# Side-chain swaps in a nanobody against PilT

The target is the twitching motility protein PilT from a Tissierellia bacterium.

Target sequence: MVKIIAGGKGSGKTKRMIRMANEVAVDPHGSLFFIDGGNRNIFELNRNIRFINTDEFKINTPDLLYGFLCGILAGDYDTEKVYIDGIDYVGNLDSQALEEFIQKLEKLSKDNSVEFFLCFTTDEEQLTPANKERLI

Starting nanobody, numbered sequentially like the target: QVKLQESGGGLVQPGESLTLSCAVSVRLSSFVMLGWYRQAPGKQREMVASILRSGEAFYLDSVKGRFTVSRDNTKNTVKLQMNSLKPEDTAIYYCNAIGLEGGRFKAYWGQGTQVTVSS

This is the structural model for those sequences.
């Protein structure tokens, strides 16, 4: 299952996702990963959450991010949840490219029994019907 | 200590092919991902291709269909076959390995090999 946290800049979506991740981290059923384009949030996360800075690995396209996520799951069979804070570091995705990426995540989620939380800046009224159904 | 050593770079004409090779000092199964990055003058380093333990491979859009990454677990080598080379492929190419150590992913890098495609 892929879930979306959307909103404008400064809407508190990153803080909301950090709070959600920290709540799960109190009693996790598996590994928790938090993926970010920088290190600014690392000190706000529970130490049970495994932080990944995409700039360290120079991930800058959607296909390469998808491949990296596949690598994470191949390296850790007990992954429960993956939190992705923004996608701007993989370029500007138009709505078609974003939907294609999300469909790849849905398949990965199903195949590995992993839940993805994706946080990005957008106007919620501009989301596709499928992505509006993923909003939390 | 993990060591990665690239070879096979050089000067070629547009449309020609090169094969890059990376010798890895430990078994390839020690890593969750292997691959190749490149850095052109004045640009940031970028991931070009990656390959999982399963053999599934992922590519930068601009090299799809021209480049092929492969791994030889017996020889502990990772290769990048580069076909139909273009001047924009000119860069230093780095071998990369990513392992999982103590719950954290760690990257290992080679020294790089220069690929120059004449303009």

All structures here are models, and the effects on binding are estimates that no experiment has tested.

## Step 1: V32Q

Swapping V32 for glutamine in the nanobody's CDR1 leaves predicted affinity essentially unchanged. Valine only grazes target G71 and G75, while the longer glutamine rests against G75. Its amide gains no hydrogen bond, which may be why the extra reach brings no benefit. The starting sequence remains the working design.

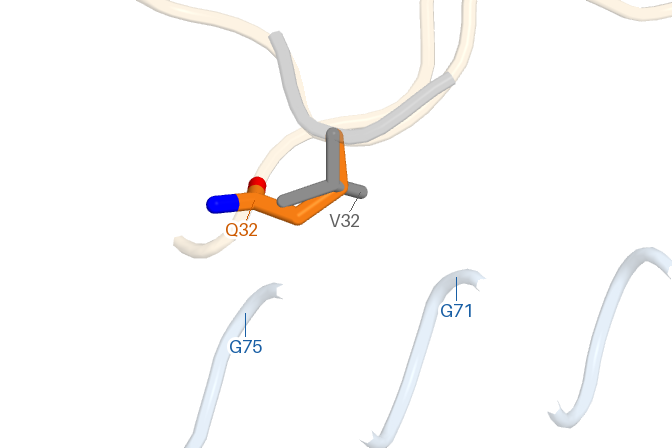
V32Q beside target G71 and G75, with the old side chain in gray, the new one in orange and target residues in blue. The close-ups each come from a single predicted structure, whose polar contacts are dashed; the text follows the consensus of the predictions, so the two can differ.

## Step 2: A107Q

The CDR3 swap A107Q is expected to enhance affinity. Alanine hardly reaches target F57, whereas glutamine lies against it and hydrogen-bonds to the backbone of target E56. The site seems to suit a side chain with a nonpolar stem and a polar tip. Q107 joins the working design.

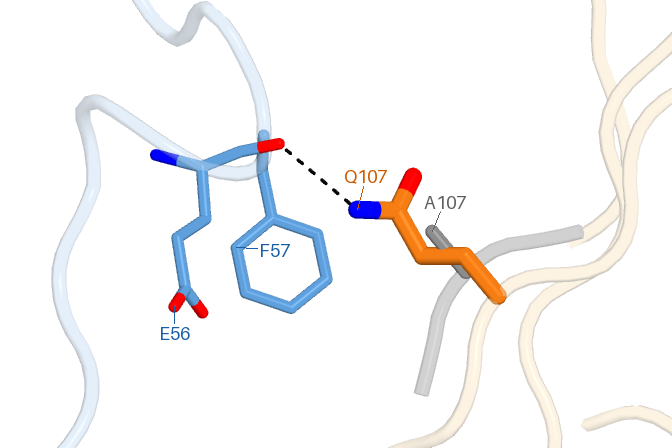
A107Q with target E56 and F57.

## Step 3: L52Q, I98T and L100N

Combining L52Q in CDR2 with I98T and L100N in CDR3 gives a far poorer predicted binder. In the working design, L52 touches target C70, I98 meets target F57, and L100 lies over target G75 and D76. The variant has no reliable modeled placement. Making these hydrophobic side chains polar probably weakens their packing, though no single swap can be blamed. None is kept.

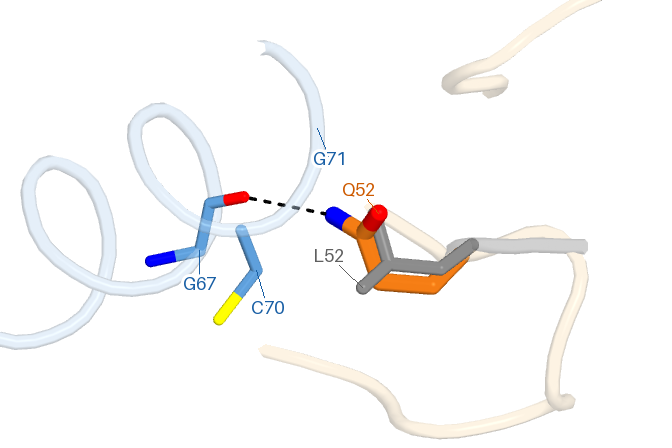
L52Q with target G67, C70 and G71.

## Step 4: L100E

With L100E alone, the nanobody is predicted to bind much more weakly. Leucine covers target G75 and D76, but the glutamate variant cannot be positioned with confidence. A carboxylate here would presumably be costly to shield from water and would face the negative charge of D76. Leucine stays.

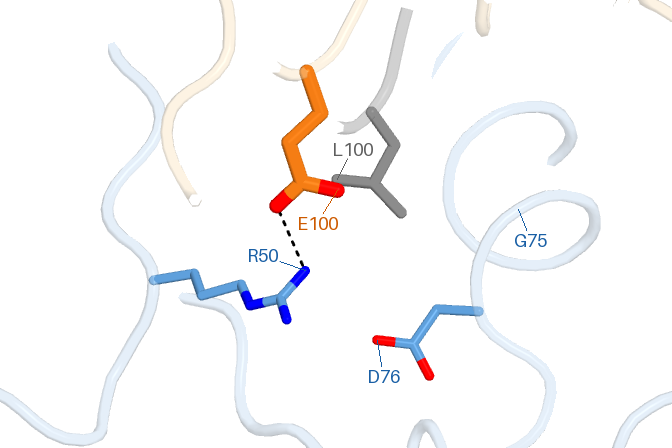
L100E with target R50, G75 and D76.

## Step 5: F105P

F105P, in CDR3, makes a far better predicted binder. Phenylalanine contacts target F33, I52 and I72. Proline gives up F33, retains I52 and I72, and adds target F57 and F68. Elsewhere, nanobody V32 settles against target G71, nanobody I98 reaches target F68, and the backbone of nanobody G103 hydrogen-bonds to target R50.

Proline's compact ring restricts the backbone, so it may both shape the loop and let its neighbors sit closer to the target. P105 is carried forward.

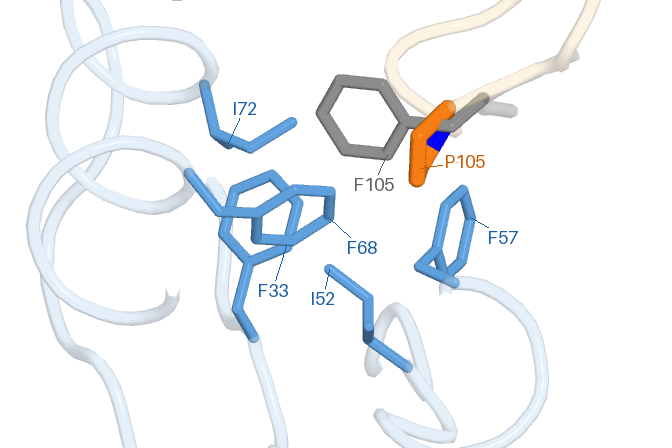
F105P with target F33, I52, F57, F68 and I72.

## Step 6: A57G

The CDR2 swap A57G makes no appreciable difference to predicted binding. Neither alanine nor glycine keeps a consistent contact with the target, so the lost methyl group appears dispensable. The working design retains alanine.

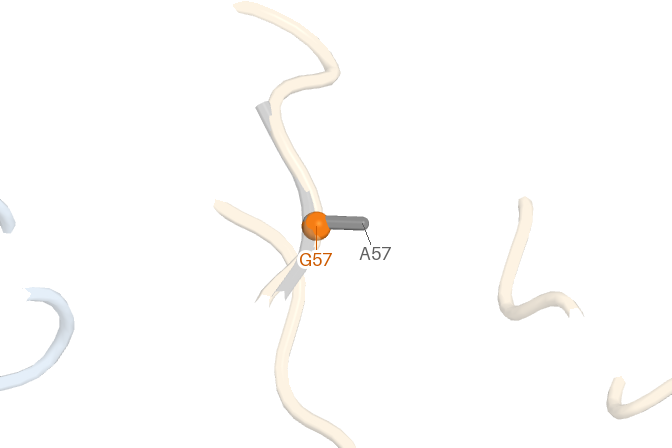
A57G, with no target residue near enough to be drawn.

## Step 7: M33D, L52V and Y59L

M33D in CDR1, together with L52V and Y59L in CDR2, is expected to reduce affinity sharply. Beforehand, M33 lies against target F68, L52 against target C70, and Y59 just brushes target L64. Afterward, the binding arrangement is uncertain. A charge beside F68 and a shorter reach toward C70 are both plausible liabilities, but their effects cannot be separated. The set is discarded.

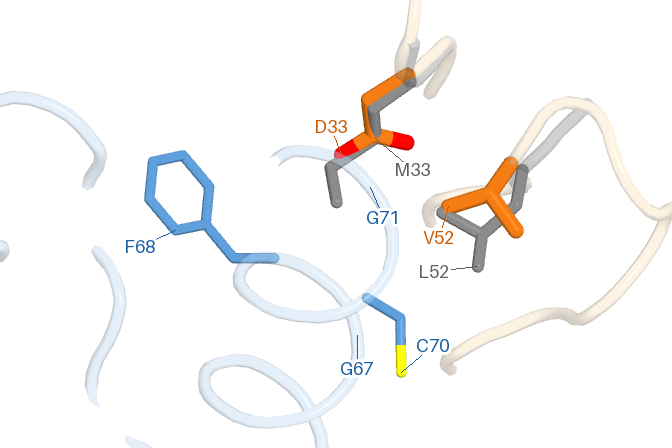
L52V and M33D, overlaid on the earlier design's pose, with target G67, F68, C70 and G71.

## Step 8: Y59D, G102Q and R104Q

Y59D in CDR2, with G102Q and R104Q in CDR3, yields a poorer predicted binder. Position 59 loses its faint contact with target L64, and position 102 stays marginal to target R50. Nanobody R104 had rested against R50 and hydrogen-bonded to the backbone of target R47; glutamine bonds to the backbone of target F51 instead.

The salt bridge from nanobody K64 to target D63 also disappears. These losses may outweigh the new bond, and the working design is unchanged.

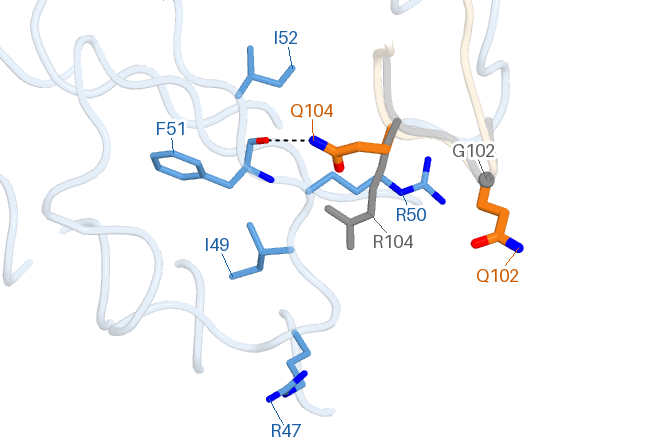
R104Q and G102Q with target R47, I49, R50, F51 and I52.

## Step 9: V32I

The V32I variant is predicted to bind more weakly. Isoleucine preserves valine's contact with target G71 and extends to target I72, while nanobody M33 picks up target G67. The contacts, all retained or gained, do not explain the decline. Valine stays.

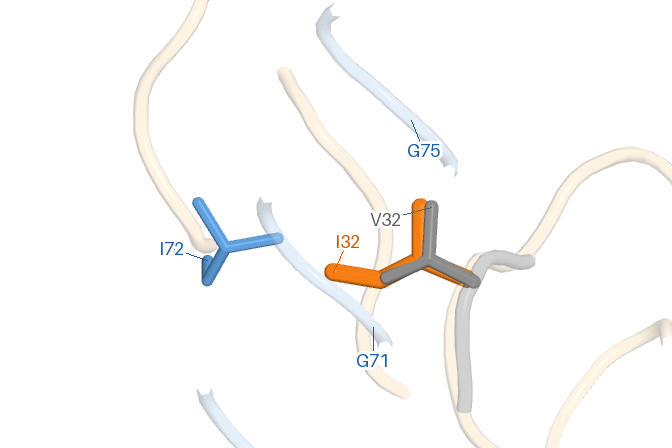
V32I with target G71, I72 and G75.

## Step 10: Y59R, G103Y and R104D

Predicted affinity falls steeply when Y59R in CDR2 accompanies G103Y and R104D in CDR3. Y59 had only skimmed target L64, but the G103 backbone bonded to target R50, and R104 engaged both R50 and the backbone of target R47. The variant finds no dependable fit. Tyrosine may disallow a loop shape open to glycine, and aspartate cannot donate arginine's side-chain hydrogen bonds, although neither explanation is tested alone. All are dropped.

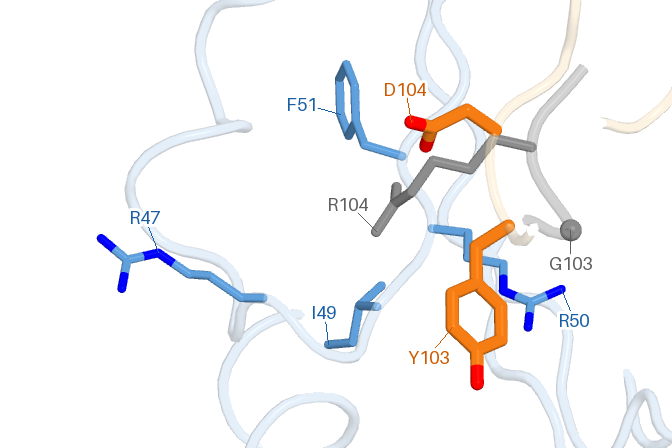
G103Y and R104D, overlaid on the earlier design's pose, with target R47, I49, R50 and F51.

## Step 11: S54N

S54N leaves the nanobody about as good a predicted binder as before. This CDR2 position has no lasting target contact with either residue, and one small polar side chain probably serves as well as another. Serine is retained.

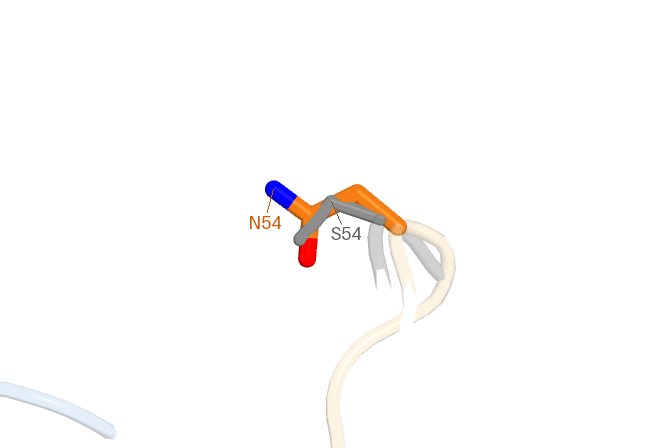
S54N, with no target residue within drawing range.

## Step 12: I98Y

Placing tyrosine at CDR3 position 98 is expected to reduce affinity greatly. Like isoleucine, it contacts target F57 and F68, and it adds a hydrogen bond to the F68 backbone. Nanobody R53 also gains a bond to the backbone of target A74.

However, nanobody G103 loses its bond to target R50, R104 loses its bond to target R47, and P105 parts from target I72. The larger ring seems to win local contacts by displacing the rest of CDR3. I98 stays.

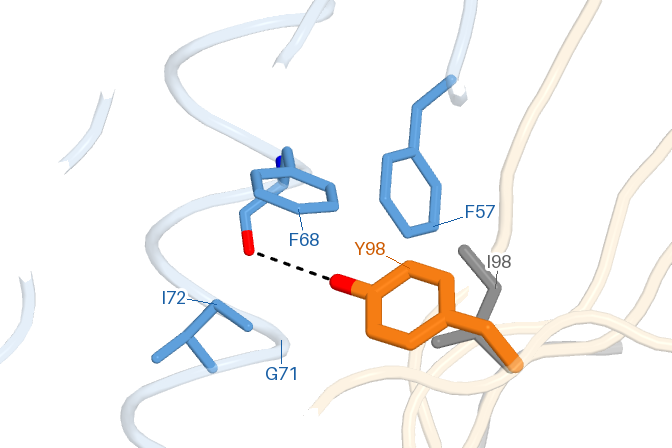
I98Y with target F57, F68, G71 and I72.

## Step 13: S50N, R104E and P105T

S50N in CDR2, with R104E and P105T in CDR3, produces a much poorer predicted binder. The nanobody is modeled in a different pose, and position 50 trades a light touch on target L64 for one on target R16. Position 104 leaves target R47 and R50, and its new carboxylate lies near the like charge of target E115.

T105 abandons proline's hydrophobic partners, target I52, F57, F68 and I72, to hydrogen-bond with target K3 and E115 and lean on target F117. These contacts apparently compensate poorly for the original site, and the swaps are rejected.

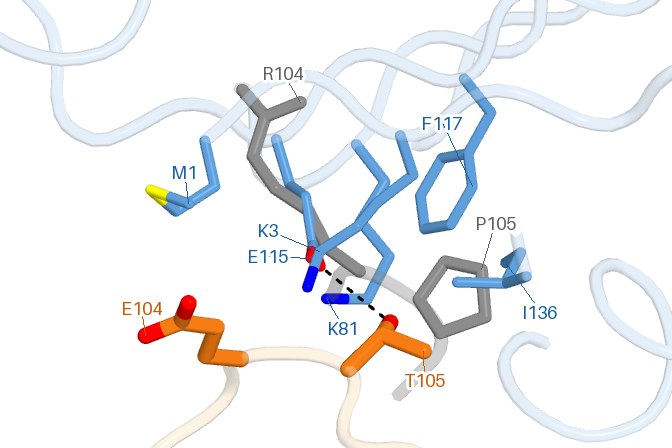
P105T and R104E, with the old binder overlaid on the new pose, near target M1, K3, K81, E115, F117 and I136.

## Step 14: F58R

With F58R in CDR2, the nanobody is predicted to bind far more weakly. Phenylalanine lies across target Y66 and G67. Arginine keeps Y66 and forms a salt bridge with target D63, but it loses G67 and approaches the positive charge of target K104. An ion pair seems a poor substitute for a flat ring against this helix. F58 remains.

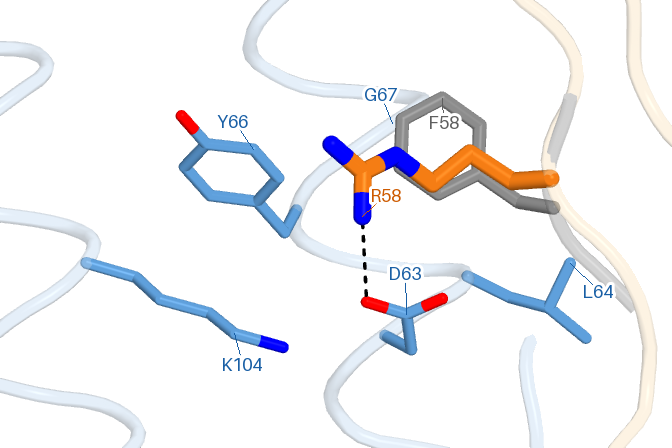
F58R with target D63, L64, Y66, G67 and K104.

## Step 15: M33T, G102S and G103L

A large drop in affinity is expected from M33T in CDR1 plus G102S and G103L in CDR3. Threonine loses methionine's contact with target F68 and scarcely reaches target G71. The backbone bond to target R50 moves from nanobody position 103 to 102, while L103 presses against R50 and target D76. Nanobody R104 loses its bond to target R47. Weaker hydrophobic contact and a rearranged loop could each contribute, and the set is not adopted.

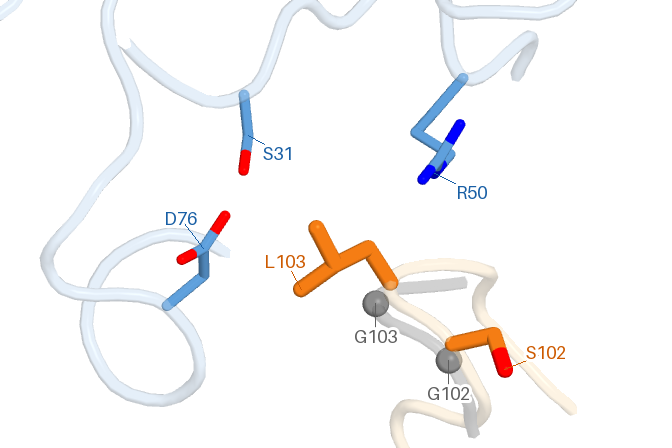
G103L and G102S with target S31, R50 and D76.

## Step 16: M33I, A57G and G99K

The variant with M33I in CDR1, A57G in CDR2 and G99K in CDR3 is predicted to bind more tightly. Isoleucine keeps methionine's contact with target F68 and adds target G71, where the absence of a side chain lets a branched group approach the helix. Positions 57 and 99 have no persistent target contact before or after.

A57G was neutral alone, but K99 could influence the loop indirectly, so the gain cannot be assigned to I33. All three enter the working design.

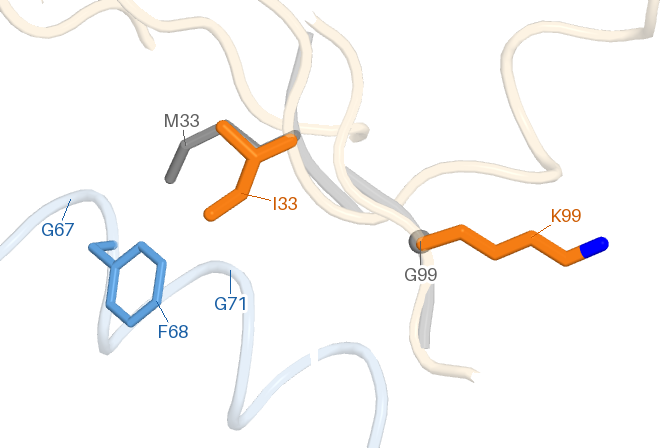
M33I and G99K with target G67, F68 and G71.

## Step 17: F58D

F58D makes a much poorer predicted binder. The ring that covered target Y66 and G67 is gone, and modeling gives no trustworthy complex. Aspartate is short and would bring negative charge near target D63. Since arginine also fares badly, loss of the aromatic surface is the likeliest shared cause. Phenylalanine is kept.

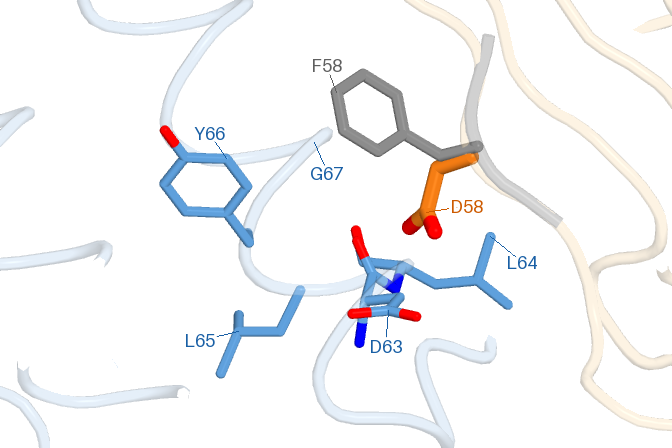
F58D, overlaid on the earlier design's pose, with target D63, L64, L65, Y66 and G67.

## Step 18: V32I

Beside I33, the V32I swap leaves expected affinity about level. Isoleucine again adds target I72 to valine's contact with target G71, and nanobody P105 regains a contact with target F68. The contrast with step 9 suggests that the effect depends on the surrounding sequence, though neither setting shows a benefit. V32 is retained.

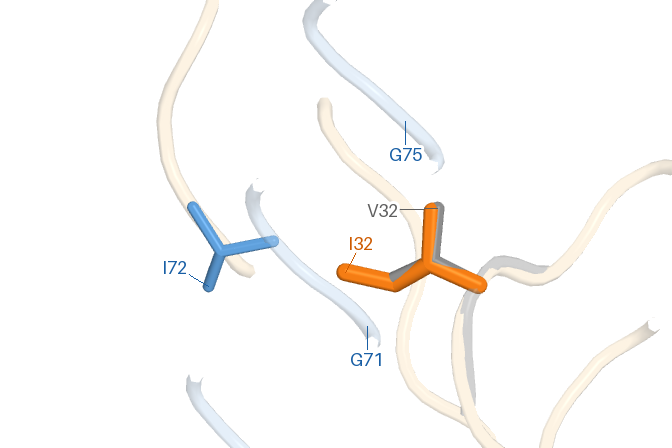
V32I with target G71, I72 and G75.

## The resulting design

The best design is the one from step 16, carrying M33I, A57G, G99K, F105P and A107Q. It is a far better predicted binder than the starting nanobody, and its interface is modeled with confidence.

Final sequence: QVKLQESGGGLVQPGESLTLSCAVSVRLSSFVILGWYRQAPGKQREMVASILRSGEGFYLDSVKGRFTVSRDNTKNTVKLQMNSLKPEDTAIYYCNAIKLEGGRPKQYWGQGTQVTVSS

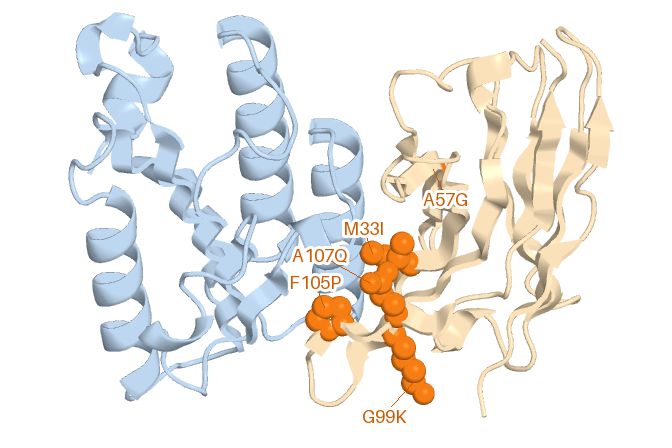
The final complex, with the target in pale blue, the nanobody in pale orange and side chains that differ from the start as orange spheres.

## What the predictions favor against PilT

The models favor compact hydrophobic side chains around target I52, F57, F68, G71 and I72, supplied by nanobody V32, I33, I98 and P105. Along the target helix, they favor an aromatic ring at nanobody position 58 over Y66 and G67, and leucines at 52 and 100 against C70 and G75. Framework M47 and L60 cover target L64.

Polar groups do best with a defined partner. Nanobody Q107 and Y37 bond to the backbones of target E56 and F57 while also resting against F57. The nanobody's G103 backbone binds target R50, and its K64 pairs with target D63, although its D61 sits close to that same negative charge. Nanobody positions 54 and 57 tolerate the small swaps tried.

The predictions argue against charge at nanobody position 58, an acid at 100 and a bulky ring at 98. Changes to G103 or R104 also warrant caution, though they were tried only in combinations. An added hydrogen bond or salt bridge is favored only where the existing packing and CDR3 contacts survive.